Design review of an antibody Fv against a bacterial MIP18 family-like domain-containing protein

The starting design is an antibody Fv that straddles two faces of its target, a bacterial MIP18 family-like domain-containing protein. All structures and outcomes here, and so all conclusions about binding, come from computational prediction rather than measurement.

Target sequence: MTKQDILRVLDHILDPDLRDRSIVEMGFVREDDIEVKEEEIQVSYTVGGPLCPYSAAVGIIIRYTLHQKFKKRIRVRMKEGHYQQELVNQILGDEAQFNEFFEKIKSQNLLSACLRA

Starting design: VH: EVQLVESGGDLVKPGGSLKLSCAASGFTFSEVSMSWVRQTPDKRLEWVATIRDDGISKYYPDTVKGRFTISRDNAKNTLYLQMSSLKSEDTAMYYCTRMTPFPDSDGKVKSYWGQGTSVTVSS VL: NIMMTQSPSSLAVSAGEKVTMNCKSSQSLYYSVEDENYLAWYQQKPGQSPKLLIYWDGTRASGVPDRFTGSGSGTDFTLTISSVQTEDLAVYYCHQSDYDGRSTFGGGTKLEIK

Folding the sequences together gives this model.
Amino acid sequence: MTKQDILRVLDHILDPDLRDRSIVEMGFVREDDIEVKEEEIQVSYTVGGPLCPYSAAVGIIIRYTLHQKFKKRIRVRMKEGHYQQELVNQILGDEAQFNEFFEKIKSQNLLSACLRA
Amino acid sequence: EVQLVESGGDLVKPGGSLKLSCAASGFTFSEVSMSWVRQTPDKRLEWVATIRDDGISKYYPDTVKGRFTISRDNAKNTLYLQMSSLKSEDTAMYYCTRMTPFPDSDGKVKSYWGQGTSVTVSS
Amino acid sequence: NIMMTQSPSSLAVSAGEKVTMNCKSSQSLYYSVEDENYLAWYQQKPGQSPKLLIYWDGTRASGVPDRFTGSGSGTDFTLTISSVQTEDLAVYYCHQSDYDGRSTFGGGTKLEIK
């Protein structure tokens, strides 16, 4: 699988703020932000601004969406530029915290609202 | 064929230092996380360090944090463990391992272990 | 830190008998995105390095005989050997690892063949 295959899948994820633009169209993930490795797919991402309230949710949705398509280990981290970058990356890297936030975005219908059919 | 060959185990006194090496072959070493796991004389297995493929992201349990440093040279396919302030509790067989609960490119979980190198910390 | 507790610490059985051993984790090993329990079992025969036996609580690694069966949920896991063979003499360890590679092993269950 190529970086372009991954971007095509990510193009189904909508920006939580705009809901009519994908995270790829917004430039939140670009080809240079993707590495395809033997054991995992690595993705770096950004969000619409330094105070965006959906910063962790975007990372969680990326991991979910790529895992659903490729059934591989997905390592996601947020790039610099957000005031909570360190906390978001802690959440993304701690499976108990990740699970808790994933269940929240599912129960609040944010996951389904941000996935383009 | 995958091979992991540890070396550098020795007898050392408490407070001493030792550096372990692991030569890797048969897989793309630069693209995977690597770990050290030790087996104490009572046969318990204890994870002691993990380093990501980037050579920067490193993780340790509290029992060795601040005393042990994992590192890697991706050009030489070699994993290292620098041990300092050694204690009698550090006496163990040290294994170099690639172990992960996540599938690789063929969709299967795999685990590779070396033969181990013996470290004895004794007065 | 996730603690892994195995029981029994040892057991001895005759060849052909069924063996069950248990592993408890102090926290759930369920990964919600992957929808799997990330619990592995390792076999270590005398004089050898550990070998992966079961991953994702119930999936056999390549080359592992059908007599080895893993099962469980969340925090409670079981390894069963349906008809023990003499070559199954080993210590069996349960194992968990998180996304970053922080891992924990159980204390082991030593299986002896009478």

Numbering is sequential along each chain, with no antibody scheme. Binder residues are marked VH or VL, and all others belong to the target.

VH CDR-H1 and CDR-H2 meet the charged loop of Lys37, Glu38 and Glu39, while VH Phe102 of CDR-H3 rests on Arg73 in a strand. VL Tyr99 of CDR-L3 also lies against that strand. VL CDR-L1 covers the helices bearing Arg63, Tyr64, His67, Glu95, Phe98 and Phe102. Each mutant is made from and compared with the template, meaning the best design so far.

The edit VH p.Asp104Asn, in CDR-H3, leaves predicted affinity about level, and the template stays. VH Asp104 sits near the like-charged Glu38, whereas the neutral amide only grazes it. Relieving that repulsion brings no evident gain, so it probably costs little.

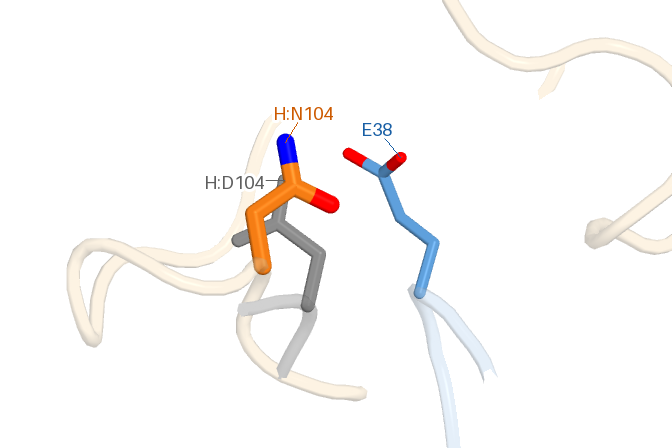
VH p.Asp104Asn beside Glu38, with the old side chain gray, the new one orange and target residues blue. The close-ups each come from a single predicted structure, whose polar contacts are dashed; the description keeps to bonds found in a majority of the models.

With VH p.Ser33Arg, in CDR-H1, the modelled interface deteriorates, and the edit is dropped. The serine hydrogen-bonds to Glu39 through both backbone and side chain. Arginine loses those bonds and brings its positive charge near Arg73. A salt bridge gained between VL Asp100 and Arg77 apparently does not compensate.

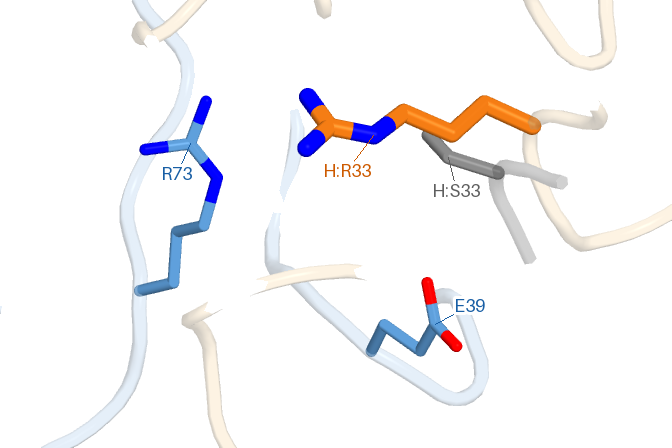
VH p.Ser33Arg with target Glu39 and Arg73.

Pairing VH p.Pro103Ala with VL p.Ser32Glu is predicted to stabilize the complex. VH Pro103 only brushes Glu39 and Lys71. Alanine, which has the backbone NH that proline lacks, forms a backbone-to-backbone hydrogen bond with Lys71 and packs against it, and neighbouring VH Phe102 now reaches Lys72. In CDR-L1, VL Glu32 gives up the serine's backbone bond to Asn99 but stays on target Phe102 and forms a salt bridge with Lys106, despite nearby Glu103. Either edit could supply the gain, and both enter the template.

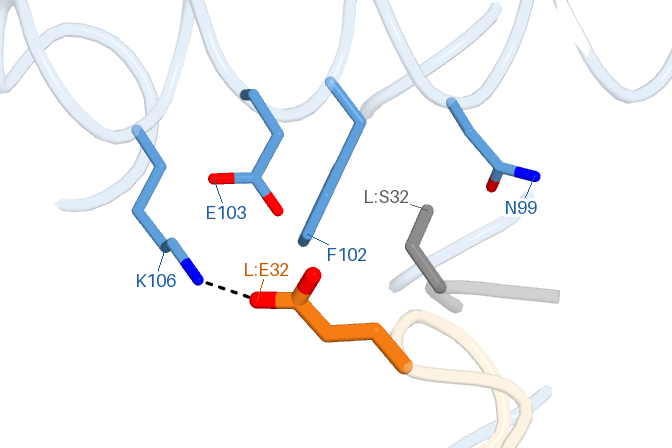
VL p.Ser32Glu with target Asn99, Phe102, Glu103 and Lys106.

Together, VH p.Ala103Lys and VH p.Ser105Tyr are computed to be highly unfavorable, and neither is kept. The mutant cannot be placed reliably, so only the old contacts offer clues. VH Ala103 lies against Lys71, where another lysine could be repelled, and VH Ser105 skims Lys37, Glu38 and Lys72, where a ring might not fit.

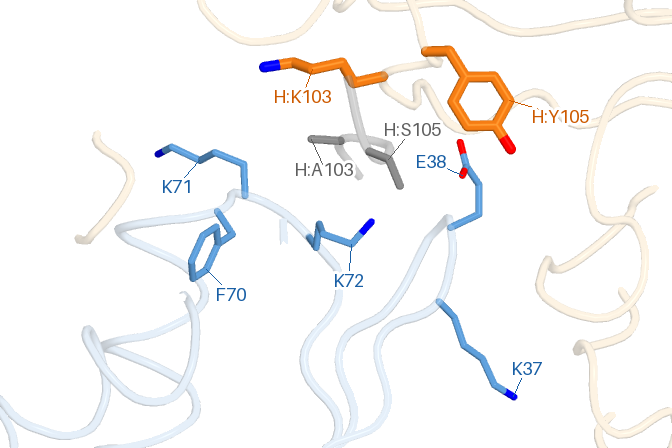
VH p.Ala103Lys and VH p.Ser105Tyr, overlaid on the template's pose, with target Lys37, Glu38, Phe70, Lys71 and Lys72.

Predicted affinity falls steeply with VH p.Phe102Ala, which is set aside. The ring packs on Lys72 and Arg73, whose long, positively charged side chains make good partners for an aromatic face. A methyl group cannot cover that surface, and the absence of a dependable pose suggests that the ring anchors CDR-H3.

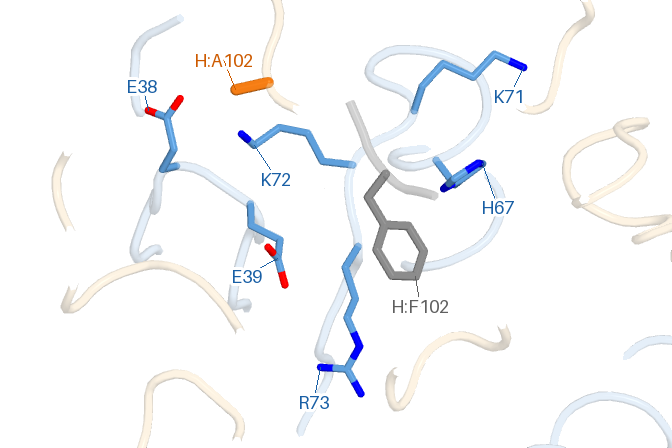
VH p.Phe102Ala, overlaid on the template's pose, with target Glu38, Glu39, His67, Lys71, Lys72 and Arg73.

The mutant carrying VL p.Glu32Val and VL p.Glu36Tyr is inferior by the score and is not retained. Two CDR-L1 salt bridges disappear, from VL Glu32 to Lys106 and from VL Glu36 to Lys71. Valine settles on Asn99 and target Phe102, while tyrosine finds no lasting partner. The pose shifts: VH Arg52 gains contacts with Glu40 and Arg75, but CDR-H3 loses its hold on Lys71 and Lys72.

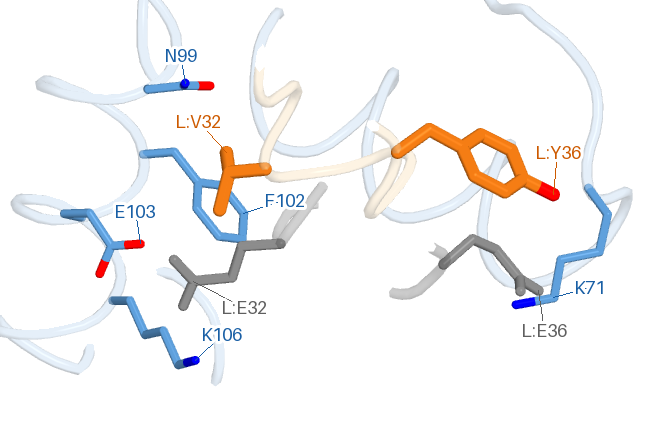
VL p.Glu32Val and VL p.Glu36Tyr with target Lys71, Asn99, Phe102, Glu103 and Lys106.

Combining VH p.Ala103Lys with VH p.Ser111Asn is predicted to destabilize the complex severely, so the template stands. No trustworthy pose emerges. VH Ser111 has no stable target contact to lose, and both mutants with VH Lys103 fare very poorly. Suspicion therefore falls on a long cation beside Lys71, although that edit is not tested alone.

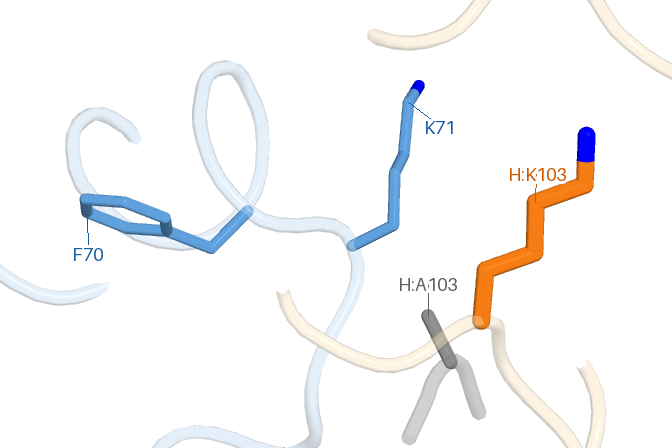
VH p.Ala103Lys, overlaid on the template's pose, with target Phe70 and Lys71.

The modelled interface deteriorates sharply under VH p.Ser33Gly plus VH p.Phe102Tyr, and both are discarded. Glycine keeps the backbone bond to Glu39 but loses the side-chain bond, while VH Thr100 gains one to the same residue. Tyrosine still packs on Lys72 and Arg73. Such modest contact changes do not explain so large a drop, and the cost cannot be assigned to either edit.

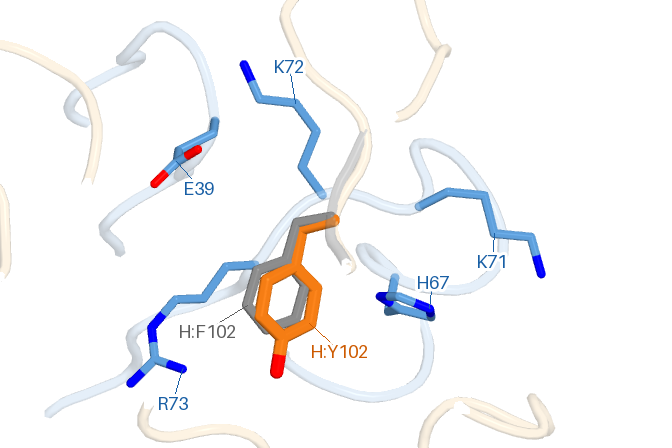
VH p.Phe102Tyr with target Glu39, His67, Lys71, Lys72 and Arg73.

A mutant with VH p.Asp53Met and VL p.Tyr99Ser is far inferior by the score and goes no further. Its placement is uncertain. In the template, VH Asp53 of CDR-H2 forms a salt bridge with Lys37, which methionine cannot do. VL Tyr99 packs on Arg63, Arg73 and Glu95 and hydrogen-bonds to Arg73 and the Ile74 backbone, a span beyond serine's reach. Either loss could be responsible.

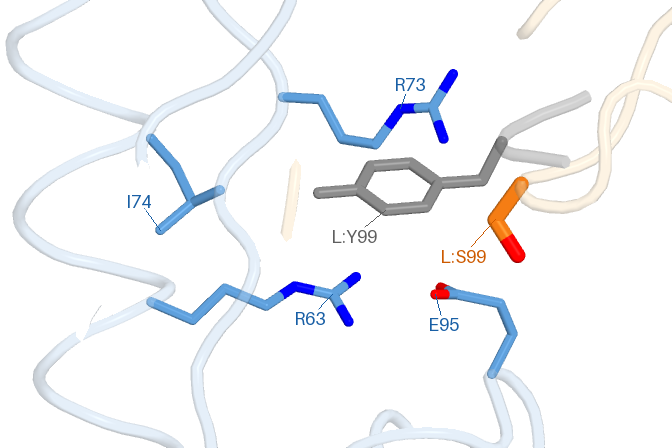
VL p.Tyr99Ser with target Arg63, Arg73, Ile74 and Glu95.

On its own, VL p.Glu32Val lowers predicted affinity, and glutamate stays. Valine again packs on Asn99 and target Phe102 and makes a backbone bond to Asn99, but has no charge to offer Lys106. This edit is thus enough to incur a penalty without the change at VL position 36.

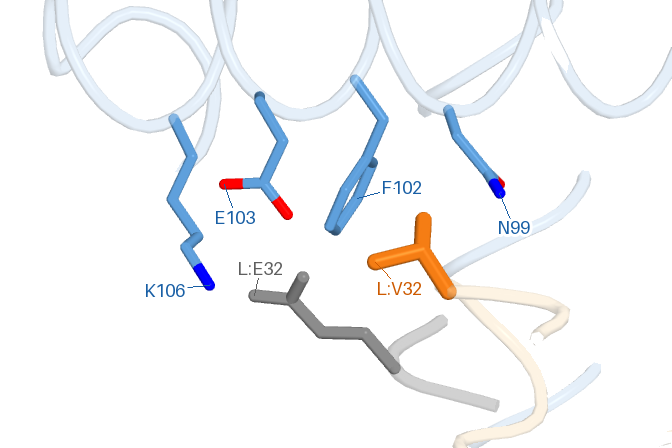
VL p.Glu32Val with target Asn99, Phe102, Glu103 and Lys106.

VL p.Glu32Asp is computed to be roughly neutral, leaving the template unchanged. The shorter acid still packs on target Phe102 and lies near Glu103, but makes no salt bridge with Lys106. That bridge therefore seems dispensable, and valine's penalty may instead reflect its branched, nonpolar shape or the loss of longer-range attraction.

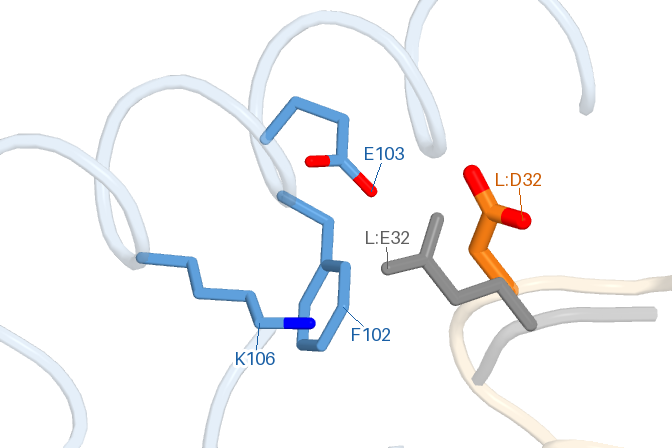
VL p.Glu32Asp with target Phe102, Glu103 and Lys106.

With VL p.Tyr31Arg, in CDR-L1, predicted affinity rises markedly, and this mutant becomes the template. The tyrosine, which touches Glu95 in the starting design, has no consistent partner by this stage. Arginine forms a salt bridge with Glu95, and adjacent VL Glu32 now also packs on Lys106. The new charge pair appears to outweigh the closeness of like-charged Arg63.

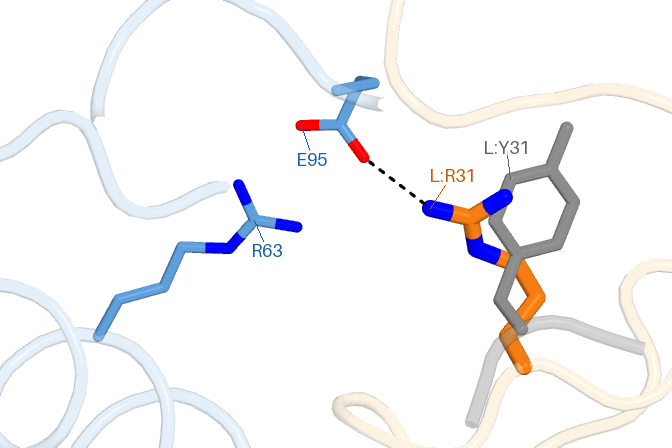
VL p.Tyr31Arg with target Arg63 and Glu95.

Joining VH p.Asp53Glu to VL p.Glu34Leu is computed to be strongly unfavorable, and neither carries forward. The model finds no convincing pose. VL Glu34 forms a salt bridge with Arg63 and packs on His67, and leucine removes its charge. VH Glu53 keeps the acid that pairs with Lys37, but its extra length might misplace it near Glu40. The two effects cannot be separated.

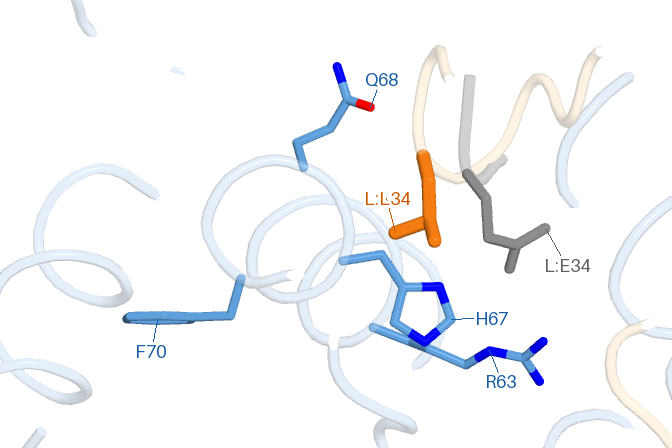
VL p.Glu34Leu with target Arg63, His67, Gln68 and Phe70.

The edit VL p.Asp100Arg, in CDR-L3, is predicted to destabilize the complex greatly and is left behind. The aspartate lies near Glu95, so reversing its charge looks attractive, yet the mutant has no well-defined pose. The contacts do not explain this. Possibly another arginine is repelled in a region already holding VL Arg31 and target Arg73.

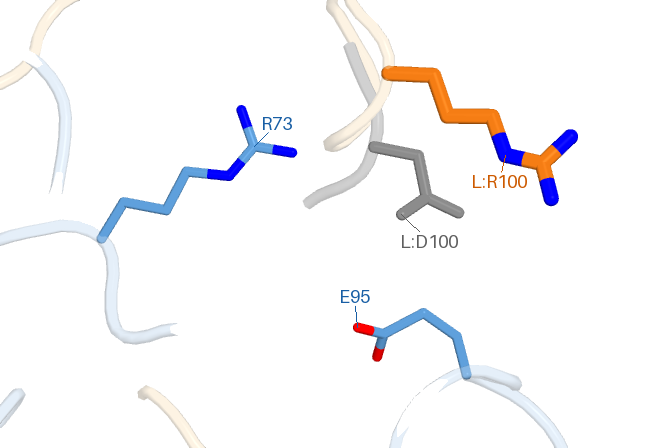
VL p.Asp100Arg with target Arg73 and Glu95.

VH p.Ser33Val makes the modelled interface much worse, so serine remains. Both hydrogen bonds to Glu39 vanish, and valine makes only glancing contact. Arginine, glycine (in a double mutant) and valine all lose the side-chain bond and all fare worse, which suggests that this site wants a small hydroxyl group.

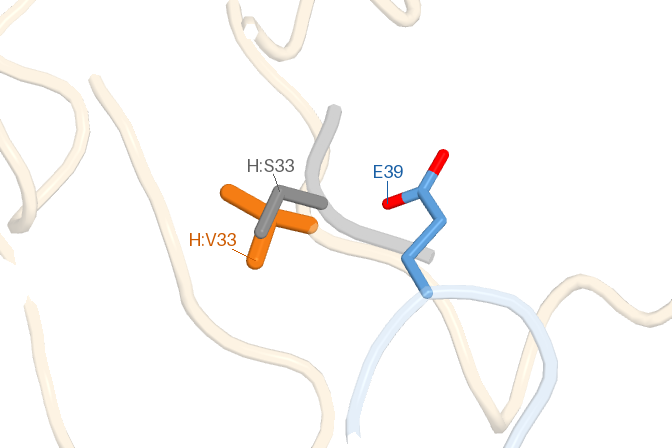
VH p.Ser33Val with target Glu39.

Predicted affinity drops heavily when VL p.Arg31Leu accompanies VL p.Glu36Leu, and the template is kept. VL Leu31 touches Glu95 without a salt bridge, and VL Leu36 no longer engages Lys71. The pose moves, taking VH Phe102 off Lys72 and Arg73 and onto Glu39. Both mutants that remove VL Glu36 shift, hinting that it helps position the Fv, though each has a second edit.

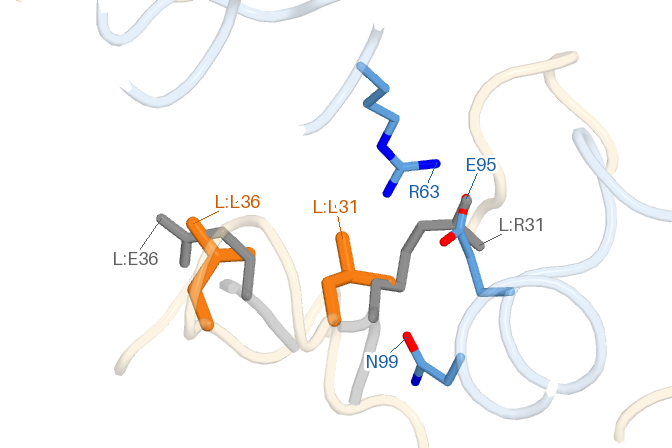
VL p.Arg31Leu and VL p.Glu36Leu, with the old binder overlaid on the new pose, and target Arg63, Glu95 and Asn99.

The CDR-H3 edit VH p.Ser105Asn is superior by the score and joins the template. Serine here makes a backbone-to-backbone bond with Glu38. Asparagine instead hydrogen-bonds to both Glu38 and Lys72 and packs on Glu38, while VH Phe102 replaces VH Thr100 against Glu39. An amide can both donate and accept hydrogen bonds, which probably suits a site between an acid and a base.

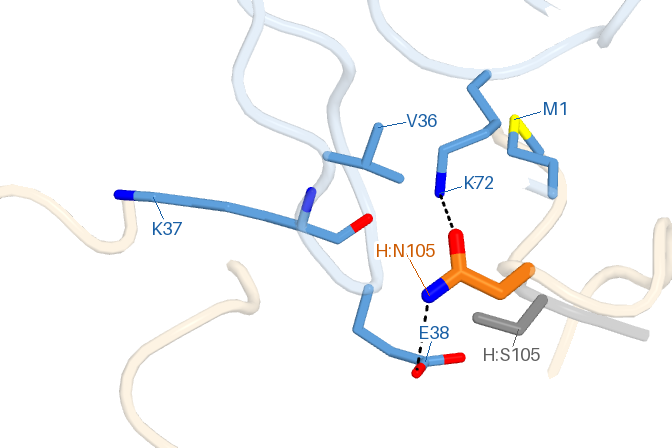
VH p.Ser105Asn with target Met1, Val36, Lys37, Glu38 and Lys72.

That mutant is the best design overall, with a confidently modelled interface and predicted affinity far above the start. It carries VH p.Pro103Ala, VH p.Ser105Asn, VL p.Tyr31Arg and VL p.Ser32Glu.

Final design: VH: EVQLVESGGDLVKPGGSLKLSCAASGFTFSEVSMSWVRQTPDKRLEWVATIRDDGISKYYPDTVKGRFTISRDNAKNTLYLQMSSLKSEDTAMYYCTRMTPFADNDGKVKSYWGQGTSVTVSS VL: NIMMTQSPSSLAVSAGEKVTMNCKSSQSLYREVEDENYLAWYQQKPGQSPKLLIYWDGTRASGVPDRFTGSGSGTDFTLTISSVQTEDLAVYYCHQSDYDGRSTFGGGTKLEIK

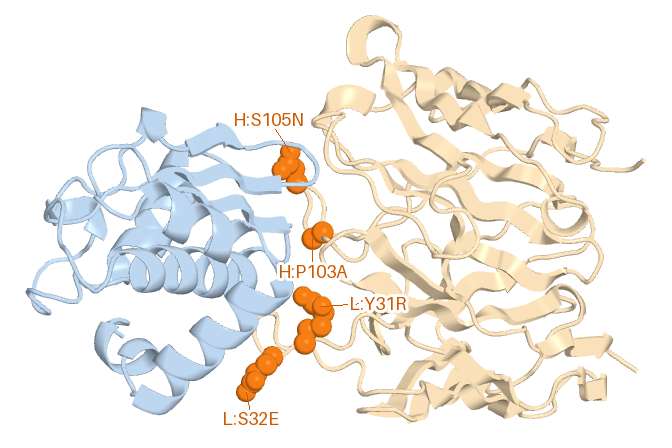
The final complex, with the target pale blue, the binder pale orange and side chains that differ from the start as orange spheres.

On the VH side, the predictions favor compact polar residues against the acidic loop: VH Ser33 at Glu39, and VH Asn105 between Glu38 and Lys72. They also favor an aromatic ring, VH Phe102, over Lys72 and Arg73. Evidence from paired edits supports a small residue with a free backbone NH at VH position 103, beside Lys71, and keeping VH Asp53 opposite Lys37. VH position 104 accepts either acid or amide.

On the VL side, they favor matching the target's charges, most clearly with VL Arg31 against Glu95, and with either acid at VL position 32 near Lys106. VL Glu34 at Arg63, VL Glu36 at Lys71 and VL Tyr99 across Arg63 and Arg73 also look worth keeping, although none is tested singly.

The predictions argue against shrinking the VH Phe102 ring, removing the VH Ser33 hydroxyl or trading the charged CDR-L1 residues for hydrophobic ones. They also disfavor added positive charge near Lys71 and Arg73, as at VL position 100 and probably VH position 103. A nearby like charge is not reason enough to edit a residue, since the best design keeps several.